# Side-chain swaps in a nanobody designed against a GntR-type protein

The starting design was a 124-residue nanobody (VHH) modeled against an HTH GntR-type domain-containing protein from Terribacillus. Structures and outcomes alike were computed, so every effect on binding is a prediction rather than a measurement.

Target sequence: MIEISIYKEVAEDIKRKIISGKYDPGQQLQSILSLAELYNVNKNTVQMALVNLREEELVITVRGKGNFVTDSIEKIELIKECEKRRRYEEFLRAMSKLGYNDKSIQAEIEVHLKRHG

Starting nanobody, numbered sequentially rather than by an antibody scheme: QVQLQESGGGLVQPGGSLRLSCAASGRTFSSFLEGWFRQAPGKGREFVASIWDDADPTDYTDSVKGRFTISRDNAKNTMYLQMNNLKPEDTATYYCARVDYDEDDPYSDYKLHWGQGTQVTVSS

Computed backbone of the complex, before any changes:
């Protein structure tokens, strides 16, 4: 069983802001202290989150200037595709627990889209 | 951990065909997305095609649709890009890329890997 760590929750939230474009490629991130206040966590938790994001190559550290979002648009797009798939699979699993199968899920989505489209 | 090796590049005349290969070695996770990118001289790296570990779905940039086909052989852990009806505009260094993650861990890190690139040149 994997224990959920607060720093991974912080890292996931920052990652989502990068993927969604709320943080721009190459943008400077807030300071460690500002992030700690934003997420209501201690400084060490933010540092661990940033280490995690650097290992994923979503964040780079520029000595003397701080932490920055990667400027690699291609990395961001690849990771976004993976995140999209994880969300889609999560949705399908949730619908399956309600008794829907793939065909009924597709039919429900199509009806919904046509009503609003 | 995961290493990617491209092969199959070369010089070809317009209208010709090439097949690129990207062999992955090392330990892999349960889920991955693989793709091809290319970079022409003086231009940025652009997306060409992608394929999931279960071979579906595939995706292509508009300029290669109908001419390029991405596929994979899971037994060889190798991705392919079949390039038909090549044009001078397709001249570039082609890179394979791969993102691995564990789909059973909602906090799994995305592990991004790049190959070193293989040159494709289309000219008379």
């Amino acid at each position: 069983m994997i224990e959920i760590s607060i720093y991974k929750e912080v890292a996931e939230d920052i990652k989502r802001k990068i993927i969604s474009g709320k943080y721009d490629p190459g943008q400077q991130l807030q300071s460690i202290l500002s992030l700690a206040e934003l997420y209501n966590v201690n400084k060490n938790t933010v540092q661990m989150a940033l280490v995690n994001l650097r290992e994923e190559e979503l964040v780079i550290t520029v000595r003397g200037k701080g932490n920055f979002v990667t400027d690699s648009i291609e990395k961001i797009e690849l990771i976004k595709e993976c995140e999209k798939r994880r969300r889609y699979e999560e949705f399908l699993r949730a619908m399956s627990k309600l008794g829907y199968n793939d065909k009924s899920i597709q039919a429900e989505i199509e009806v919904h889209l046509k009503r609003h489209g | 951990q995961v290493q990617l090796q491209e092969s199959g590049g070369g010089l070809v005349q317009p209208g010709g065909s090439l097949r690129l290969s990207c062999a992955a070695s090392g330990r892999t996770f349960s889920s991955f997305l693989e793709g091809w990118f290319r970079q022409a001289p003086g231009k940025g790296r652009e997306f060409v095609a992608s394929i999931w570990d279960d071979a579906d779905p595939t995706d292509y940039t508009d300029s290669v649709k109908g001419r390029f086909t991405i596929s994979r052989d899971n037994a060889k852990n190798t991705m392919y890009l079949q390039m038909n009806n090549l044009k001078p505009e397709d001249t570039a260094t082609y890179y394979c890329a791969r993102v691995d993650y564990d789909e059973d861990d909602p906090y799994s890190d995305y592990k991004l890997h790049w190959g070193q690139g293989t040159q494709v040149t289309v000219s008379s």

The nanobody lay mainly against the target's helices. Its framework residues Phe37 and Trp114 covered target Glu74 and Leu78, while CDR1 and CDR2 met the stretch from Glu81 to Arg85. CDR3 spread from target Cys82 and Arg86 to Glu12, Lys15 and Glu56.

## D54F+D105N+Y110R

In the nanobody's CDR2, Asp54 formed a salt bridge with target Arg85. In CDR3, Asp105 grazed target Ile2 and Arg86, while Tyr110 packed against Lys15, Ile79, Cys82, Glu83 and Arg86 and hydrogen-bonded to Glu56, Glu83 and Arg86. Modeling suggested that these three swaps sharply reduced affinity. No reliable pose emerged, and the loss could not be assigned to any one swap.

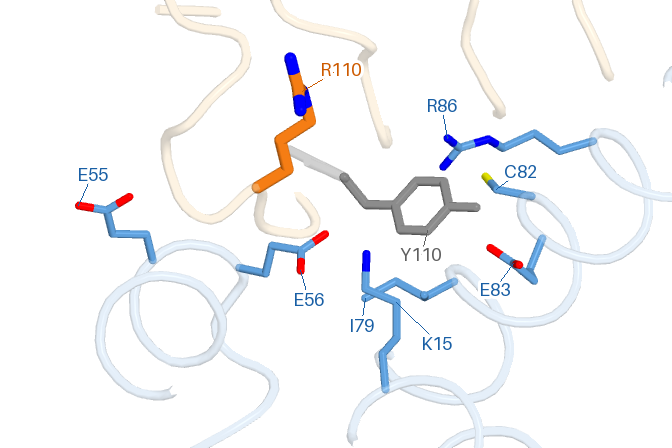
Y110R laid onto the starting pose near target Lys15, Glu56, Glu83 and Arg86, with the old side chain gray, the new one orange and target residues blue. Here and below, any dashes link polar atoms that lie close in one sampled model; the text goes by what most predictions agree on, which may be fewer bonds.

## Y110L

This variant changed only the nanobody's Tyr110, with its broad packing and hydrogen bonds. The swap was predicted to be highly unfavorable, and the complex could not be modeled with confidence. Leucine is hydrophobic but has neither ring nor hydroxyl, so hydrophobicity alone was probably insufficient.

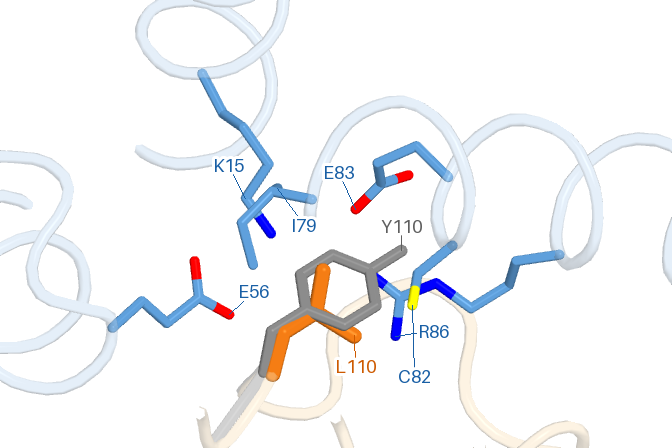
Y110L near target Ile79, Cys82, Glu83 and Arg86.

## Y110T

Threonine next replaced the same tyrosine, which spanned target Lys15 to Arg86. Predicted binding deteriorated severely, again without a dependable pose. Threonine keeps a hydroxyl, but presumably holds it too near the backbone and fills too little space.

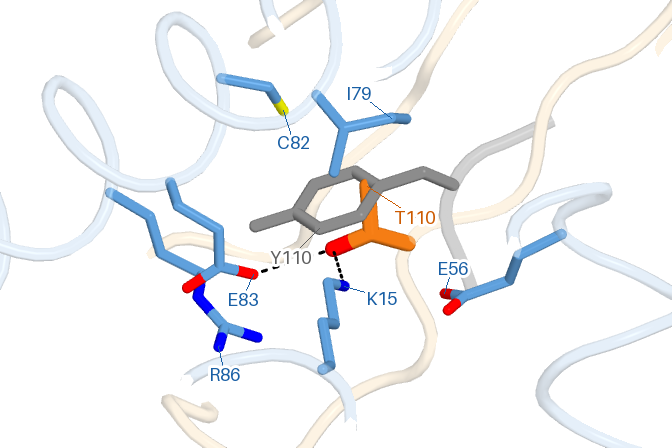
Y110T near target Lys15, Glu56, Glu83 and Arg86.

## L33A

Leu33, in the nanobody's CDR1, rested on target Cys82. Relative to the starting design, the alanine variant was expected to bind far more weakly. Its placement was uncertain, but a lone methyl group would plausibly leave a gap over the fairly nonpolar cysteine.

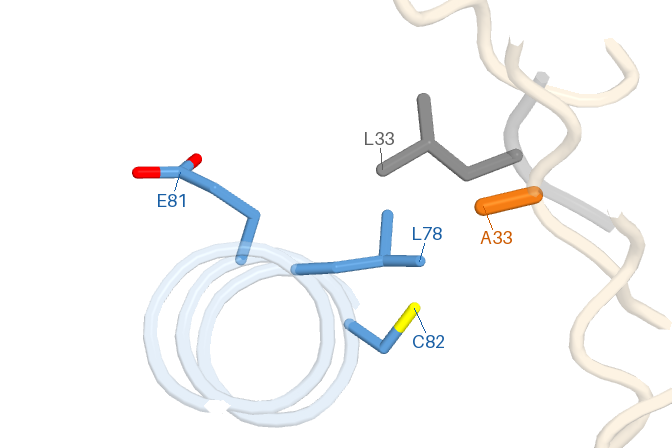
L33A near target Leu78, Glu81 and Cys82.

## Y107R+S108Y+Y110P

In CDR3, Tyr107 packed against target Ile4 and Glu12, Ser108 made a backbone hydrogen bond with Arg86, and Tyr110 held its many contacts. Modeling indicated a steep loss of affinity upon swapping all three, with no credible pose. Removing Tyr110 might have sufficed, although the neighboring swaps could have contributed.

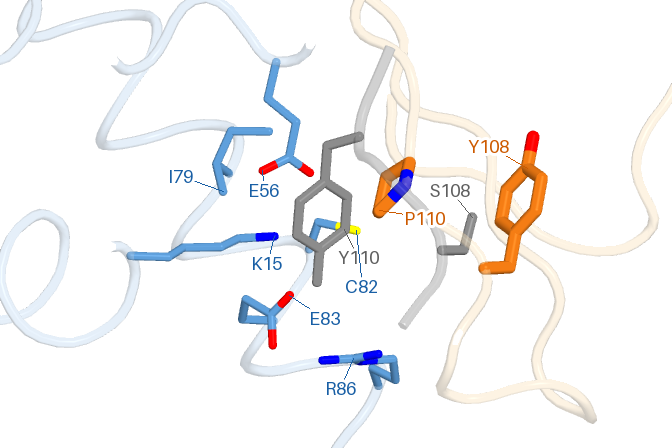
Y110P and S108Y near target Lys15, Glu56, Glu83 and Arg86.

## L112T

Leu112, late in CDR3, lay against target Lys75. The swap to threonine was predicted to be favorable, and this variant became the best design so far. Thr112 still packed on Lys75, while the nanobody's Tyr107 lost contact with target Ile4. The contacts did not explain the gain, though a compact polar residue may suit a lysine neighbor better than leucine does.

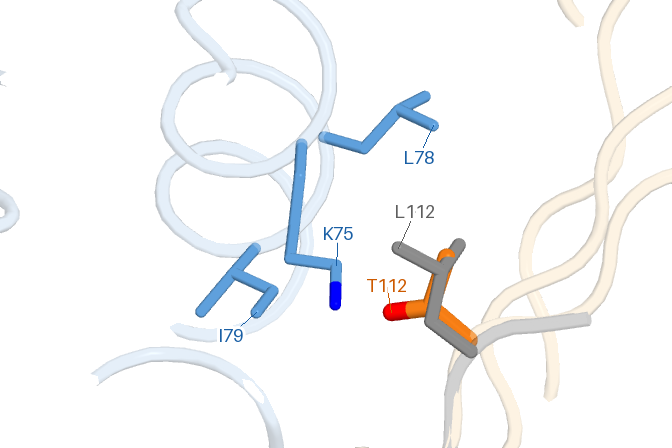
L112T near target Lys75, Leu78 and Ile79.

## P57G

Pro57, in CDR2, only brushed target Arg85. With glycine there, computed binding held about steady against the best design so far, and the swap was not kept. Gly57 made no lasting contact, and the nanobody's Asp56 lost its backbone hydrogen bond with Arg85, suggesting that this bond contributed little.

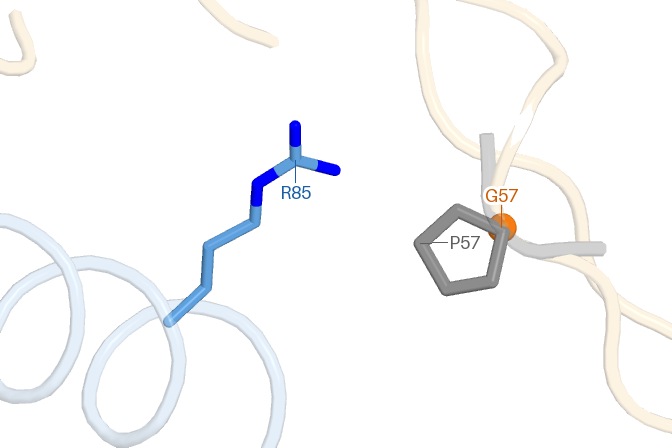
P57G near target Arg85.

## S108F

The nanobody's Ser108 had formed a backbone hydrogen bond with target Arg86. Relative to the best design so far, the phenylalanine variant was predicted to bind less well. Phe108 packed on Arg86 and made a backbone hydrogen bond with target Lys15, but the nanobody's Tyr101 no longer packed on Arg86. The bulky ring may have gained one contact at the expense of a better one.

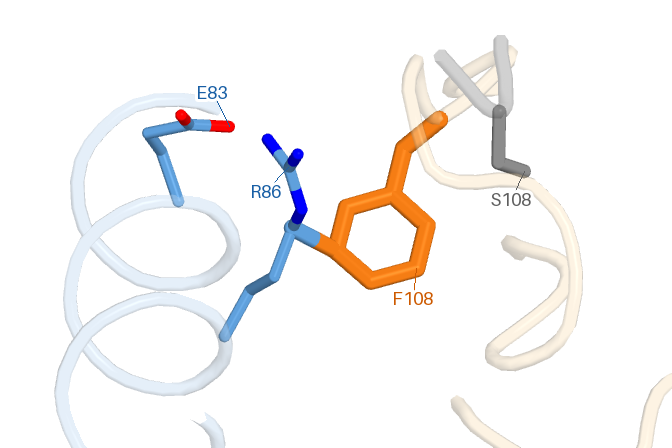
S108F near target Glu83 and Arg86.

## D102E

Asp102, in CDR3, lay at the fringe of target Arg86. Modeling suggested that the nanobody retained about the same affinity with glutamate, and the swap was dropped. Glu102 remained just as peripheral. The neighboring Glu103 gained a salt bridge with target Arg93, apparently to no net benefit.

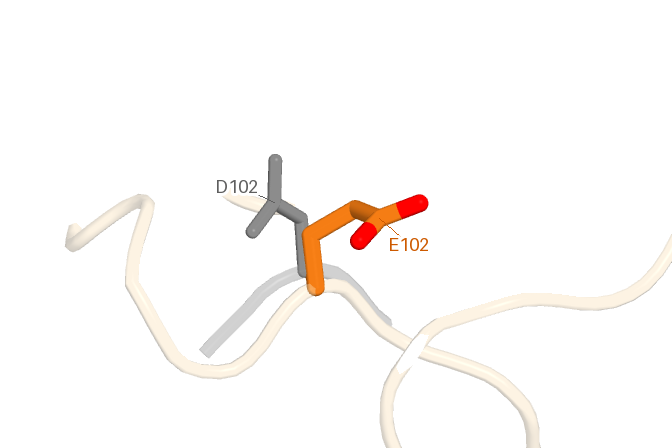
D102E, with no target residue close enough to be drawn.

## Y101L

Tyr101, also in CDR3, packed against target Cys82 and Arg86. Leucine was computed to be strongly unfavorable and gave no trustworthy pose. A flat aromatic ring can lie along an arginine side chain, a fit that the shorter, branched leucine probably could not reproduce.

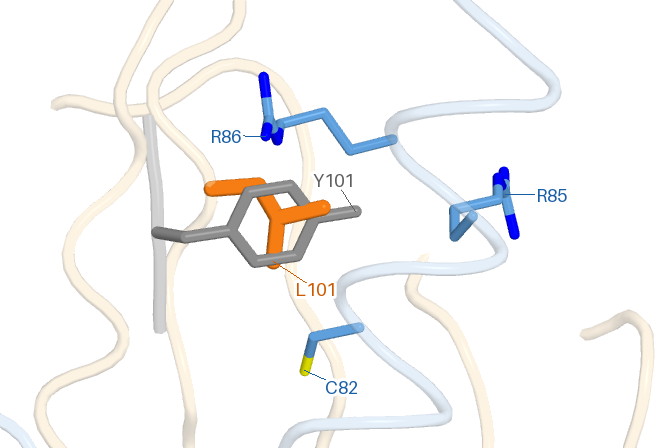
Y101L near target Cys82, Arg85 and Arg86.

## D54W+Y101E+T112Q

These swaps replaced the nanobody's Asp54, paired with target Arg85, its Tyr101, lying on Cys82 and Arg86, and its Thr112, touching Lys75. Predicted binding fell far below that of the best design so far, and no convincing pose was found. Losing the ring at 101 was a plausible cause, given Y101L, but the three effects could not be separated.

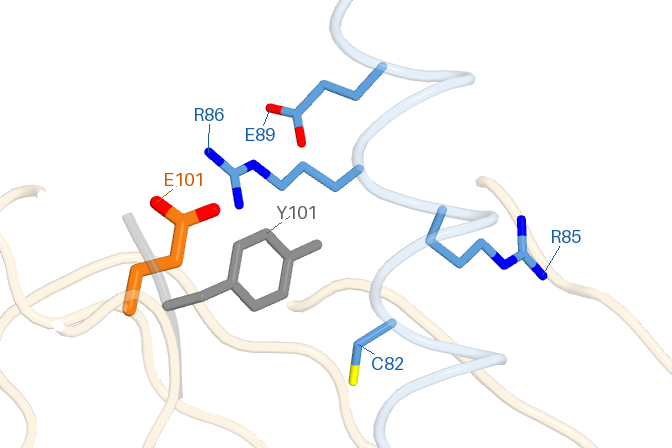
Y101E near target Cys82, Arg85, Arg86 and Glu89.

## T112D

Aspartate replaced the nanobody's Thr112, which packed on target Lys75. Relative to the best design so far, expected binding was essentially unchanged, so threonine stayed. Asp112 kept the packing and added a salt bridge with Lys75, but also approached the like-charged target Glu57. Attraction and repulsion may have canceled.

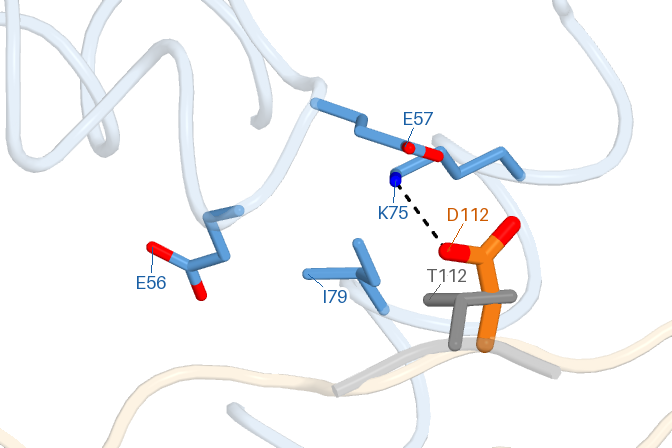
T112D near target Glu56, Glu57, Lys75 and Ile79.

## D109H

Asp109, in CDR3, hydrogen-bonded to target Asn52 and packed on Glu56, holding its negative charge close to both Glu55 and Glu56. Modeling suggested that the nanobody gained affinity with histidine, and this variant, carrying L112T+D109H, became the best design so far. His109 preserved the hydrogen bond and packed against all three residues. The likely benefit was relief of charge repulsion without loss of a polar partner for Asn52.

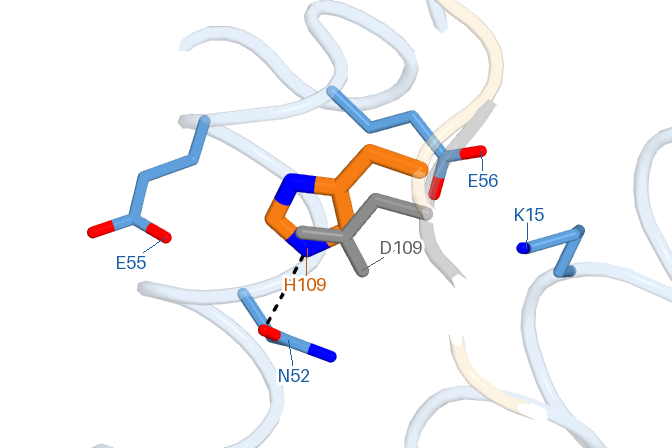
D109H near target Lys15, Asn52, Glu55 and Glu56.

## D54Y+Y107L+Y110H

The nanobody's Asp54 paired with target Arg85, Tyr107 now lay on Lys8 and Glu12, and Tyr110 contacted Lys15, Glu56, Ile79, Cys82 and Glu83. The combination was predicted to be very unfavorable and yielded no reliable pose. Histidine's smaller ring may have been a poor substitute at 110, but the other swaps prevented a firm conclusion.

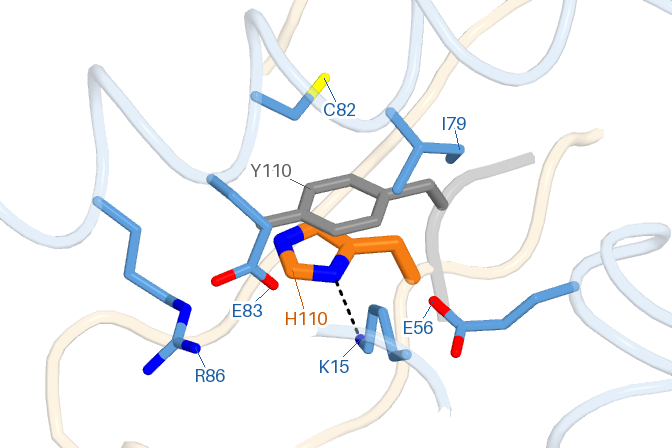
Y110H near target Lys15, Glu56, Ile79, Cys82 and Glu83.

## S108P

By this stage, the nanobody's Ser108 made only glancing contact with target Lys15, Glu56 and Arg86. With proline, computed binding stayed level with the best design so far, and serine was retained. Like Phe108, Pro108 packed on Arg86 and made a backbone hydrogen bond with Lys15. Its smaller size may explain why it was better tolerated.

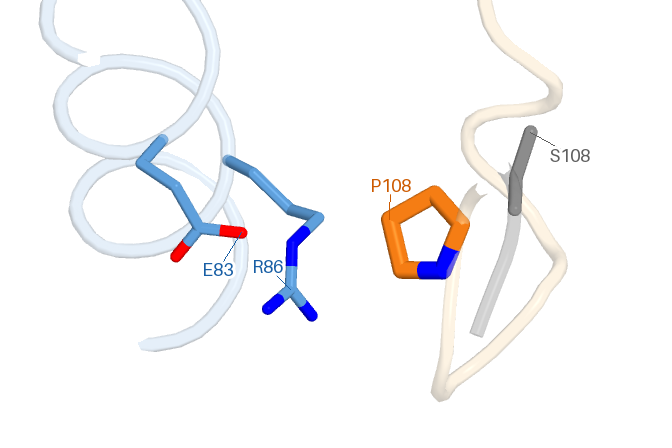
S108P near target Glu83 and Arg86.

## F29L+E34M+E103A

Phe29 and Glu34, in CDR1, had no persistent target contacts, while Glu103, in CDR3, sat near the like-charged target Glu89. Relative to the best design so far, predicted binding improved, and all three swaps were carried forward. Leu29 and Met34 remained out of steady contact, and Ala103 just reached target Arg93. The nanobody's Ser108 gained hydrogen bonds with target Glu12 and Lys15, while His109 stopped packing on Asn52. Reduced repulsion or subtly repositioned loops could have helped, but no swap was tested alone.

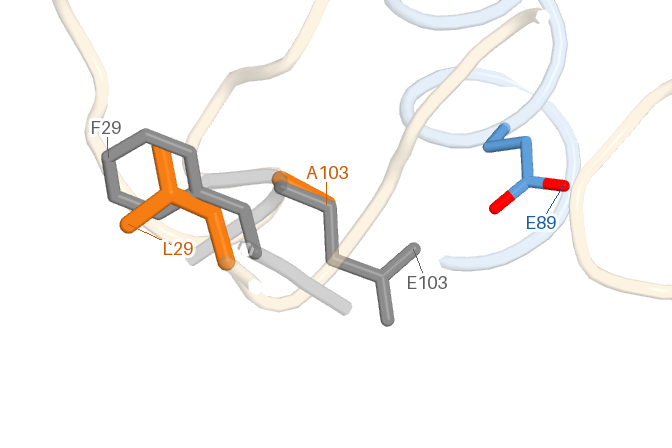
E103A and F29L, with target Glu89 drawn.

## T112S

Serine replaced the nanobody's Thr112, which still rested on target Lys75. Modeling suggested a loss of affinity, so threonine stayed. Ser112 kept the contact and His109 gained packing on target Asn52 and Glu55, but Ser108 lost its hydrogen bonds with Glu12 and Lys15. Threonine's extra methyl group may have helped hold CDR3 in position.

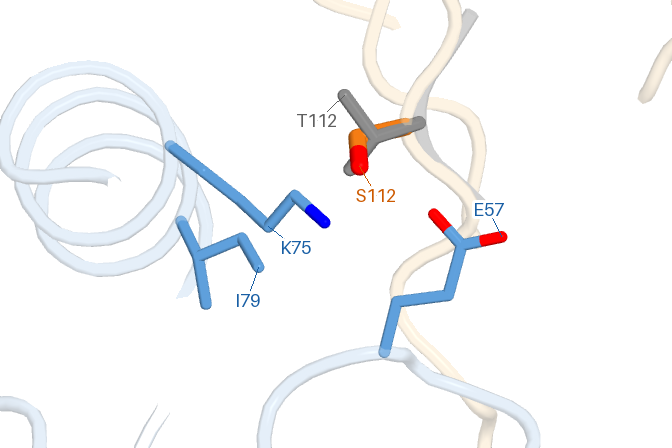
T112S near target Glu57, Lys75 and Ile79.

## The final design

The best design overall carried F29L+E34M+E103A+D109H+L112T. It was predicted to bind far better than the starting nanobody, although its modeled interface was only moderately confident.

Final sequence: QVQLQESGGGLVQPGGSLRLSCAASGRTLSSFLMGWFRQAPGKGREFVASIWDDADPTDYTDSVKGRFTISRDNAKNTMYLQMNNLKPEDTATYYCARVDYDADDPYSHYKTHWGQGTQVTVSS

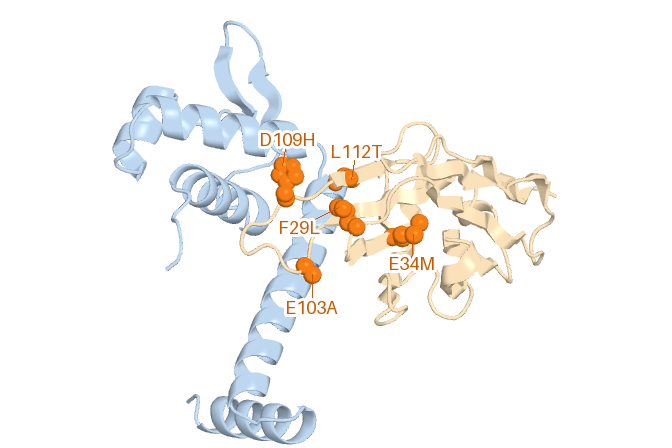
The final complex, with the target pale blue, the nanobody pale orange and side chains that differ from the start as orange spheres.

## What the target wants from a binder

The predictions favored keeping the nanobody's Leu33, Tyr101 and Tyr110 clustered around target Cys82. Position 33 appeared to need hydrophobic bulk, 101 an aromatic ring against Arg86, and 110 a large ring with a hydrogen-bonding tip. Single swaps to smaller side chains at these positions all sharply weakened predicted binding. The nanobody's Phe37, Trp52, Val99 and Trp114 covered the adjoining surface, and Asp54 paired with target Arg85, but none was tested individually.

Around that core, the models favored histidine over aspartate at nanobody position 109, facing target Glu55 and Glu56. At 112, beside target Lys75, threonine was preferred to leucine or serine, and aspartate did about as well. Position 108 accepted serine or proline, and 57 and 102 tolerated the swaps tried. The predictions argued against shrinking the core side chains, placing a bulky ring at 108, or bringing negative charge close to the target's glutamates.